Student: The target is the archaeal small ribosomal subunit protein eS24: MMEVKLVSRSKNPFFNREEVEFVVEHEGEGTPNRVEVRRKLAALLNVSLDQVFIRKIETEYGVGQSKGVARVYSSKDVALQIEPDYLINRNLGDESKGAA

The starting binder is an antibody Fv, each chain numbered sequentially: VH: QVQLQQPGAELVKPGASVKLSCKASGYTFTDDLMHWVKQRPGRGLEWIGRIDPGDGDTAYNEKFKSKATLQVDKPSSTAYMQLSSLTSEDSAVYYCARNPPNGGFLFDYWGQGTTLTVSS VL: QAVVTQESALTTSPGETVTLTCRSSTGAVTDDNYPNWVQEKPDHLFTGLIGGTSRRAPGVPARFSGSLIGDKAALTITGGQTEDEAIYFCALLVGSTIVFGGGTKLTVL

Predicted starting complex, target first:
């Protein structure tokens, strides 16, 4: 069973976004599903899915744990103006496939 | 149109303090961040810090934390930078520059700069 | 302390394409450094051109484009014009600090 825990949450000093550090506990599981992690983050942060953008997830060897960084925006429109295009496509592309 | 108005020059004595102003117009002052930047000939540009006019929150370059204090006056849409204990190393051109936090821009509009001369 | 390095001077001609680069001493420049390009014209006239690597500020001509090339940020001027003669600074977000390059003096002959 995959669990997501927030490690830190802070306001970016230059952009209207929050920087979020998180841990995914997935002992006995393979690589974390990014769509599922993103959904759990949105729930933990009490925001809509299209406000959450996973920057990276890095697996810790031998402990069934991954560390990640996400960015949280006040709206999808703000995210589209700030987030790099490849991260927009990666995060929203997964959402689009999931919604269909 | 967005404008950031700064006085052209200030002449001050060593050991004194000075308060440099930057009057904003053409946008909602509290929507965007304001940076301050130092320019010395042959030394390029140095970021001093920035202030959020909405709530007064500041962030500073560590090098300038004991030198500069950033403030705003919302009614006049004016940002201020106070420089303390002035020395000749503080002689420079100082700019204010706007940071729209809803874009990927650290700087879009700039003031024309204030030339500060610290002289005996 | 991070050092951001730019070419000190470049020369081009009207109609030519020129590329300015921006390198960081801390490693490869990425989108997380939010490369910004700023133009300085005579009498301390500064104008923001590019933010977030490649996004043009409103009103900036389409001949200005930003990108990442290898480990560097780049500003490309396609079909340069005589009014593009200026000093161009890049700025990178490194940690919680903004670091400027030394500026590139672009001459258009």
């Amino acid at each position: 069973m995959m669990e997501v825990k927030l490690v830190s949450r802070s306001k970016n000093p230059f952009f209207n976004r929050e920087e979020v550090e998180f841990v995914v506990e997935h002992e006995g599981e393979g690589t974390p599903n990014r769509v599922e992690v993103r959904r759990k983050l949105a729930a933990l942060l009490n925001v809509s899915l299209d406000q959450v953008f996973i920057r990276k997830i890095e697996t810790e060897y031998g402990v069934g744990q991954s560390k990640g960084v996400a960015r949280v925006y006040s709206s999808k429109d703000v995210a589209l103006q700030i987030e790099p295009d490849y991260l927009i496509n990666r995060n929203l592309g997964d959402e689009s496939k999931g919604a269909a | 149109q967005v404008q950031l108005q700064q006085p052209g020059a200030e002449l001050v004595k060593p050991g004194a303090s000075v308060k440099l102003s930057c009057k904003a117009s053409g946008y909602t002052f509290t929507d965007d961040l304001m940076h301050w930047v130092k320019q010395r000939p042959g030394r390029g540009l140095e970021w001093i810090g920035r202030i959020d006019p909405g709530d007064g929150d500041t962030a500073y370059n560590e090098k300038f934390k004991s030198k500069a204090t950033l403030q705003v006056d919302k009614p006049s849409s004016t940002a201020y930078m106070q420089l303390s204990s002035l020395t000749s190393e503080d002689s420079a051109v100082y700019y204010c520059a706007r940071n729209p936090p809803n874009g990927g821009f650290l700087f879009d509009y700039w003031g024309q700069g204030t030339t500060l001369t610290v002289s005996s | 302390q991070a050092v951001v390095t730019q070419e000190s001077a470049l020369t081009t001609s009207p109609g030519e394409t020129v590329t300015l680069t921006c390198r960081s001493s801390t490693g490869a420049v990425t989108d997380d450094n939010y490369p910004n390009w700023v133009q300085e014209k005579p009498d301390h006239l500064f104008t923001g051109l590019i933010g977030g690597t490649s996004r043009r500020a409103p009103g900036v001509p389409a001949r200005f484009s930003g990108s990442l090339i290898g480990d560097k940020a780049a500003l490309t001027i396609t079909g340069g014009q005589t009014e593009d003669e200026a000093i161009y600074f890049c700025a990178l977000l490194v940690g919680s600090t903004i670091v400027f390059g030394g500026g590139t003096k672009l001459t258009v002959l």

Where does it sit?

Tutor: Both CDR3 loops and nearby heavy residues surround the target's P13–R17 loop, notably F14 and F15. Light CDR1 and CDR2 meet target V78–Y86, a largely helical stretch, with light CDR1 also reaching target R55 and R71. Every structure and change in binding here is predicted, never measured. Each mutant faces the reference, the best design so far.

Student: What does light D32A/Y34L do?

Tutor: Light D32 forms salt bridges with target R55 and R71; light Y34 packs against target F15, R17 and I82, hydrogen-bonding to R17. The mutant comes out far behind in the prediction, with no reliable placement. Losing both charge and hydroxyl probably hurts, though their shares are unknown.

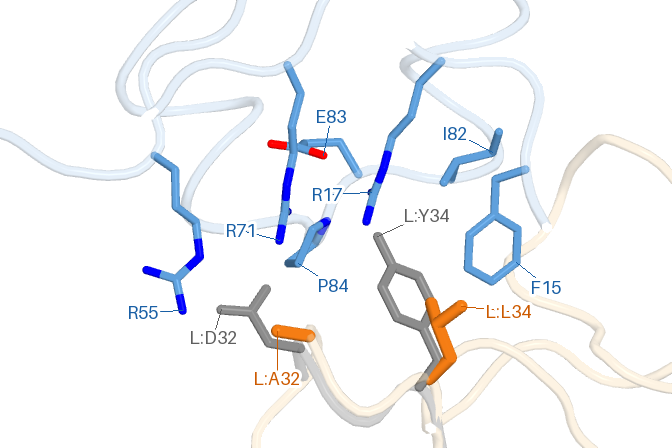
Light D32A/Y34L overlaid on the reference pose near target R17, R55 and R71, with old side chains gray, new ones orange and target residues blue. These views use one predicted model apiece and draw its polar contacts as dashes; a bond that most other predictions lack is treated as absent in the text.

Student: And heavy G103L?

Tutor: This CDR3 glycine grazes target F15, Q81 and I82. Leucine comes out ahead and joins the reference. It only brushes Q81 and I82, so the contacts leave the gain unexplained.

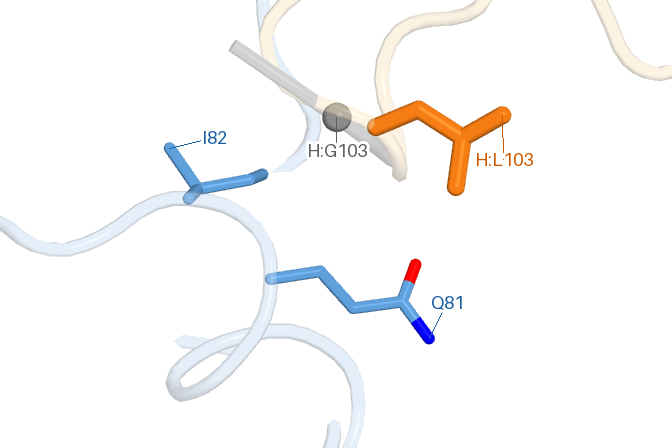
Heavy G103L beside target Q81 and I82.

Student: What about light I98L, in CDR3?

Tutor: The isoleucine rests against target F14. The prediction puts leucine far behind. It hardly reaches F14, and heavy-chain contacts with target K11, V78 and the F14 backbone vanish. Isoleucine's branching apparently helps seat the ring.

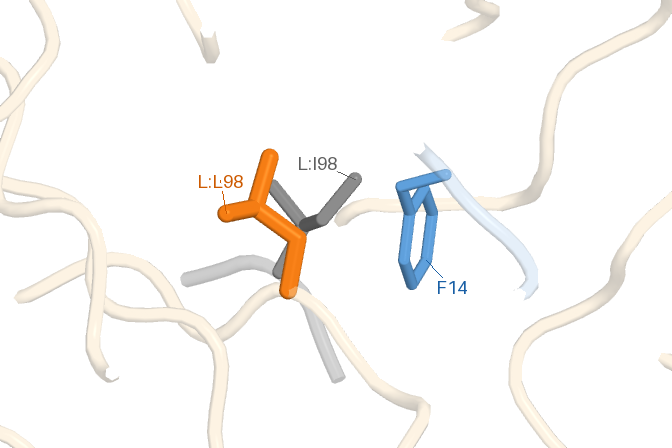
Light I98L beside target F14.

Student: Heavy L106F with light L93G?

Tutor: Both CDR3 leucines contact target F14, and heavy L106 also meets F15. This mutant falls far behind. The antibody sits differently, with heavy F106 making no lasting contact and light G93 skimming target Y61 and G62. Enlarging one wall while removing another probably spoils the F14 pocket.

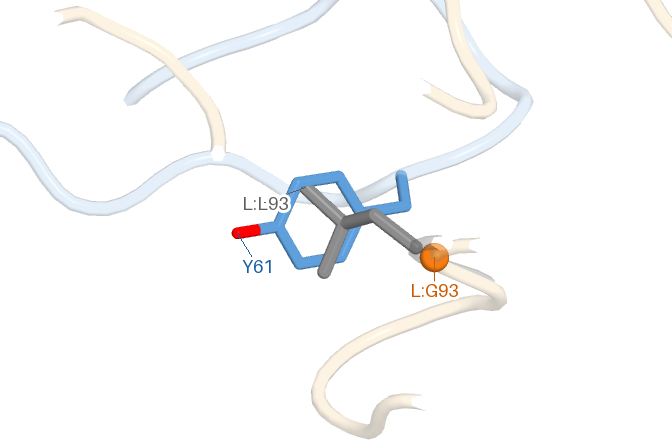
Light L93G near target Y61, with the old binder overlaid on the new pose.

Student: How does heavy N102G/L103G fare?

Tutor: Heavy N102 hydrogen-bonds to target N16 and packs against it and V78; heavy L103 brushes target Q81 and I82. The pair lands far behind, with no dependable pose. Since the start already has glycine at 103, losing the asparagine is the likelier cause.

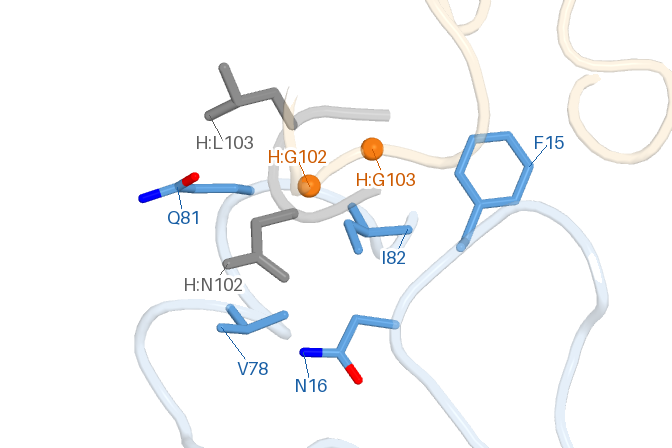
Heavy N102G/L103G overlaid on the reference pose near target N16, V78 and Q81.

Student: What happens with heavy G104F?

Tutor: This CDR3 glycine lightly touches target F15, Q81 and I82. Phenylalanine comes out behind. It packs against target F15, R17, Y73 and I82, but the heavy chain loses its K11 salt bridge and V78 packing. The ring may nudge the partners out of alignment.

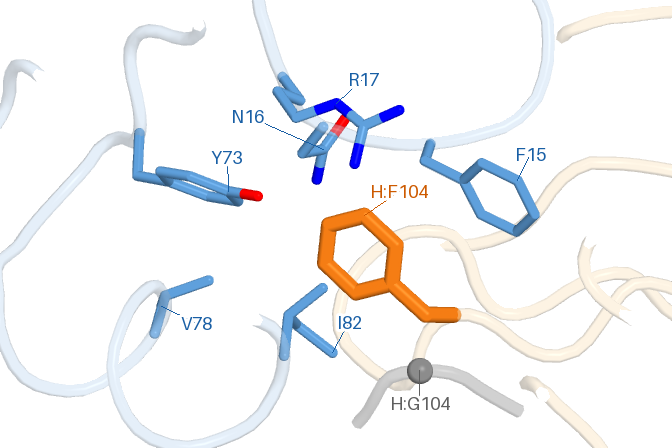
Heavy G104F among target F15, R17, Y73 and I82.

Student: Heavy L33I with light D32E?

Tutor: Heavy L33, in CDR1, lines the pocket for target F14; light D32 bridges target R55 and R71. Together they finish far behind. Heavy I33 loses steady contact, while light E32 keeps only the R71 bridge and meets target P84. Contacts with F15 shuffle, and heavy R50 and N99 let go of F14. Either substitution could be distorting the fit.

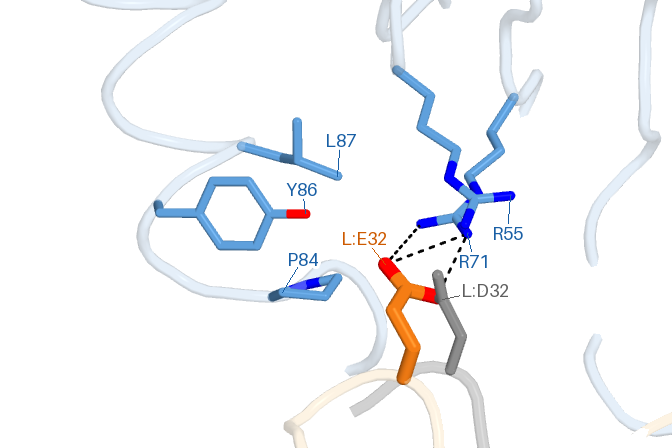
Light D32E near target R55, R71 and P84.

Student: And heavy P101A/N102L with light R55N?

Tutor: Heavy P101 packs against target F15 and N16, bonding to N16 backbone to backbone. Heavy N102 holds target N16 and V78, and light R55, in CDR2, bonds to target Q81's backbone. The prediction leaves this far behind, without a trustworthy pose. Altering three anchors at once is probably too much.

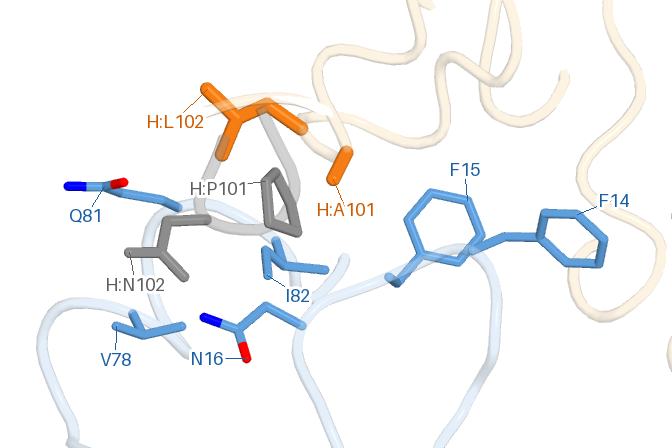
Heavy P101A/N102L near target F15, N16 and V78.

Student: What of heavy G104A with light D31E?

Tutor: Heavy G104 grazes target F15, Q81 and I82; light D31, in CDR1, lies against target P84. The mutant comes out ahead and becomes the reference. Alanine's contacts stay faint. Glutamate keeps P84 and bonds to target D85's backbone, despite the like charge nearby. Heavy L103 now packs against target Q81, and light Y34 against P84. Longer reach or a stiffer loop may help; neither substitution is isolated.

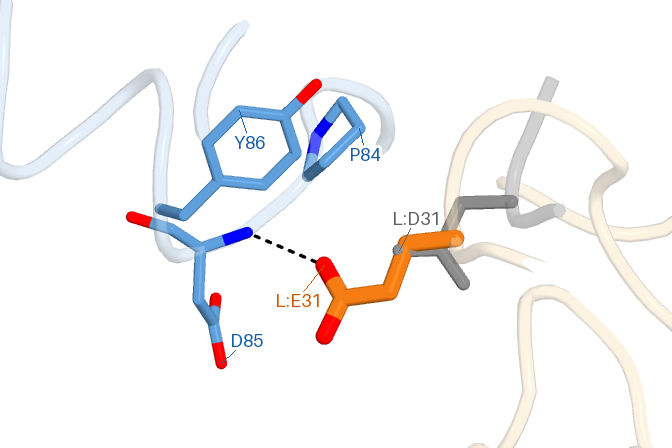
Light D31E beside target P84, D85 and Y86.

Student: Heavy D52E with light S96E?

Tutor: Heavy D52, in CDR2, forms a salt bridge with target K11; light S96, in CDR3, skims target F14. The prediction comes out level, so the reference stays. Heavy E52 keeps the bridge and light E96 packs against target P13, apparently adding little.

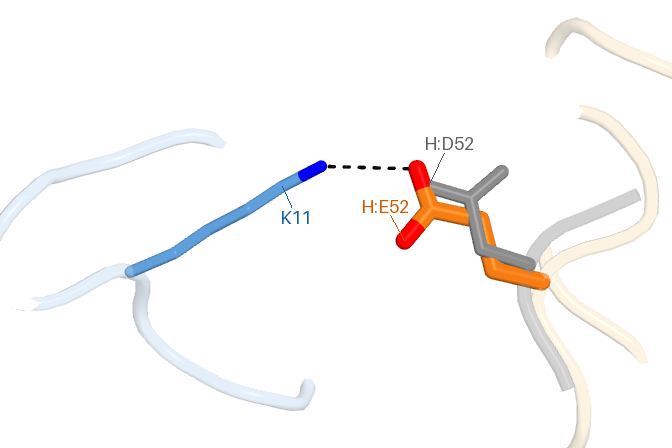
Heavy D52E beside target K11.

Student: What about heavy D55E/A104F/F105Y?

Tutor: All three make only glancing contact: heavy D55, in CDR2, with target K11; heavy A104 with target F15, Q81 and I82; heavy F105 with F15. The mutant comes out behind. Heavy E55 gains a K11 salt bridge, but neither new ring packs firmly. Phenylalanine at 104 is a suspect, given its earlier result alone.

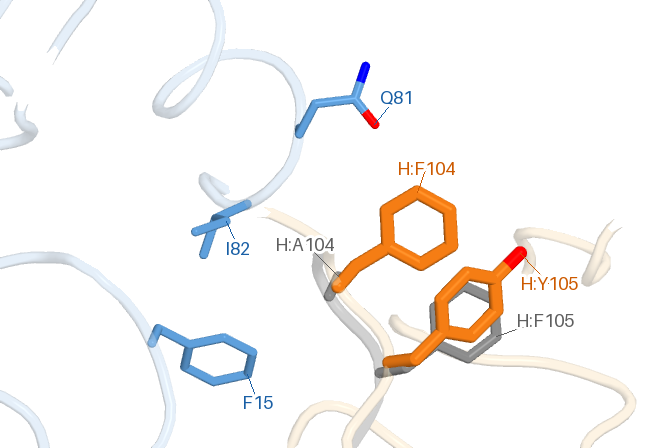
Heavy A104F/F105Y near target F15, Q81 and I82.

Student: And light Y34V/R55I?

Tutor: Light Y34 packs against target F15, I82 and P84, bonding to R17 and the I82 backbone. Light R55 bonds to the backbone of target L80 and Q81. The prediction places the pair behind. Valine retains only F15, isoleucine scarcely reaches Q81, and heavy D52 and light D32 lose links to target K11 and Y86. These shorter, nonpolar side chains cannot supply the old hydrogen bonds, which likely explains it.

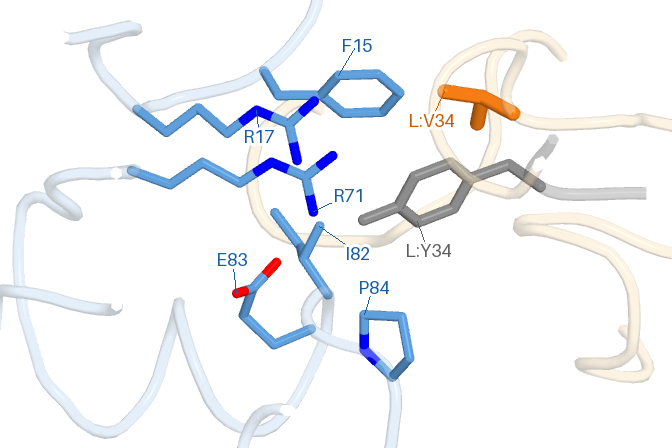
Light Y34V near target F15, R17 and I82.

Student: Heavy D52E with light L93I/S96E?

Tutor: Heavy D52 pairs with target K11, light L93 packs against target F14, and light S96 skims F14. This comes out ahead, and all three enter the reference. The glutamates again meet K11 and P13, while light I93 contacts both F14 and F15. Light D32 loses its bond to target Y86, and light Y34 its P84 packing. Since the glutamates alone were level, L93I makes the difference here, probably by fitting both rings.

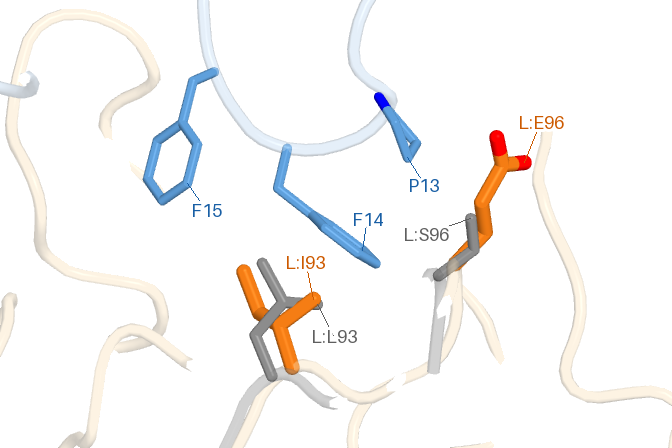
Light L93I/S96E beside target P13, F14 and F15.

Student: How about heavy P101A/N102I with light R55N?

Tutor: Heavy P101 and N102 hold target F15, N16 and V78. Light R55 now bonds to the backbone of target L80, Q81 and E83, packs against Q81 and forms a salt bridge with D85. The mutant ends up far behind. Alanine keeps only the N16 backbone bond, isoleucine only V78, and asparagine nothing steady. The lost packing and polar links probably add up.

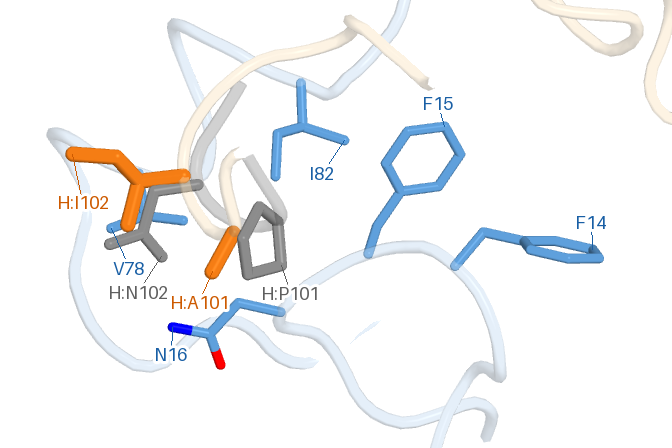
Heavy P101A/N102I near target F15, N16 and V78.

Student: And heavy L106R with light E31D/R55S?

Tutor: Heavy L106 packs against target F14 and F15. Light E31 meets target P84, Y86 and the D85 backbone; light R55 has the network just described. The prediction puts this far behind. Heavy R106 keeps only F14, light D31 only P84, and serine nothing lasting; light Y34 also stops packing against target R17. Charge beside the rings and shortened polar side chains could each contribute.

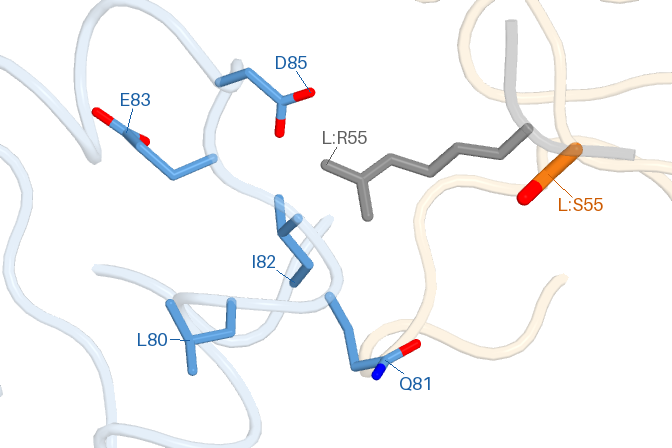
Light R55S near target L80, Q81, E83 and D85.

Student: Which design is best overall?

Tutor: The one carrying heavy D52E/G103L/G104A and light D31E/L93I/S96E. It comes out far ahead of the start in the prediction, with a confidently modelled interface: VH: QVQLQQPGAELVKPGASVKLSCKASGYTFTDDLMHWVKQRPGRGLEWIGRIEPGDGDTAYNEKFKSKATLQVDKPSSTAYMQLSSLTSEDSAVYYCARNPPNLAFLFDYWGQGTTLTVSS VL: QAVVTQESALTTSPGETVTLTCRSSTGAVTEDNYPNWVQEKPDHLFTGLIGGTSRRAPGVPARFSGSLIGDKAALTITGGQTEDEAIYFCALIVGETIVFGGGTKLTVL

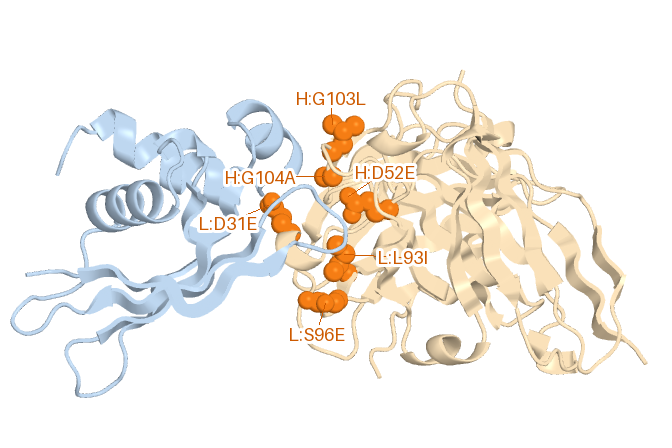
The final complex, target pale blue and binder pale orange, with side chains that differ from the start as orange spheres.

Student: So what does this target want?

Tutor: The predictions favor a closely fitted, mostly hydrophobic pocket for target F14 and F15: leucines at heavy 33 and 106 and isoleucines at light 93 and 98, supported by heavy H35, W47, R50 and P101. They favor leucine at heavy 103 and a small residue at 104.

Around that core, they favor hydrogen bonds from heavy N99 and N102 to target F14's backbone and N16, and from light Y34 to target R17. Acids suit heavy 52, facing target K11, and light 32, where aspartate reaches both target arginines, R55 and R71. Light E31 and R55 supply the reach to bond with the target backbone between L80 and D85, though these, like several others, are only changed in combination.

The predictions argue against phenylalanine at heavy 104, stripping those polar anchors, and assuming that leucine and isoleucine are interchangeable around target F14.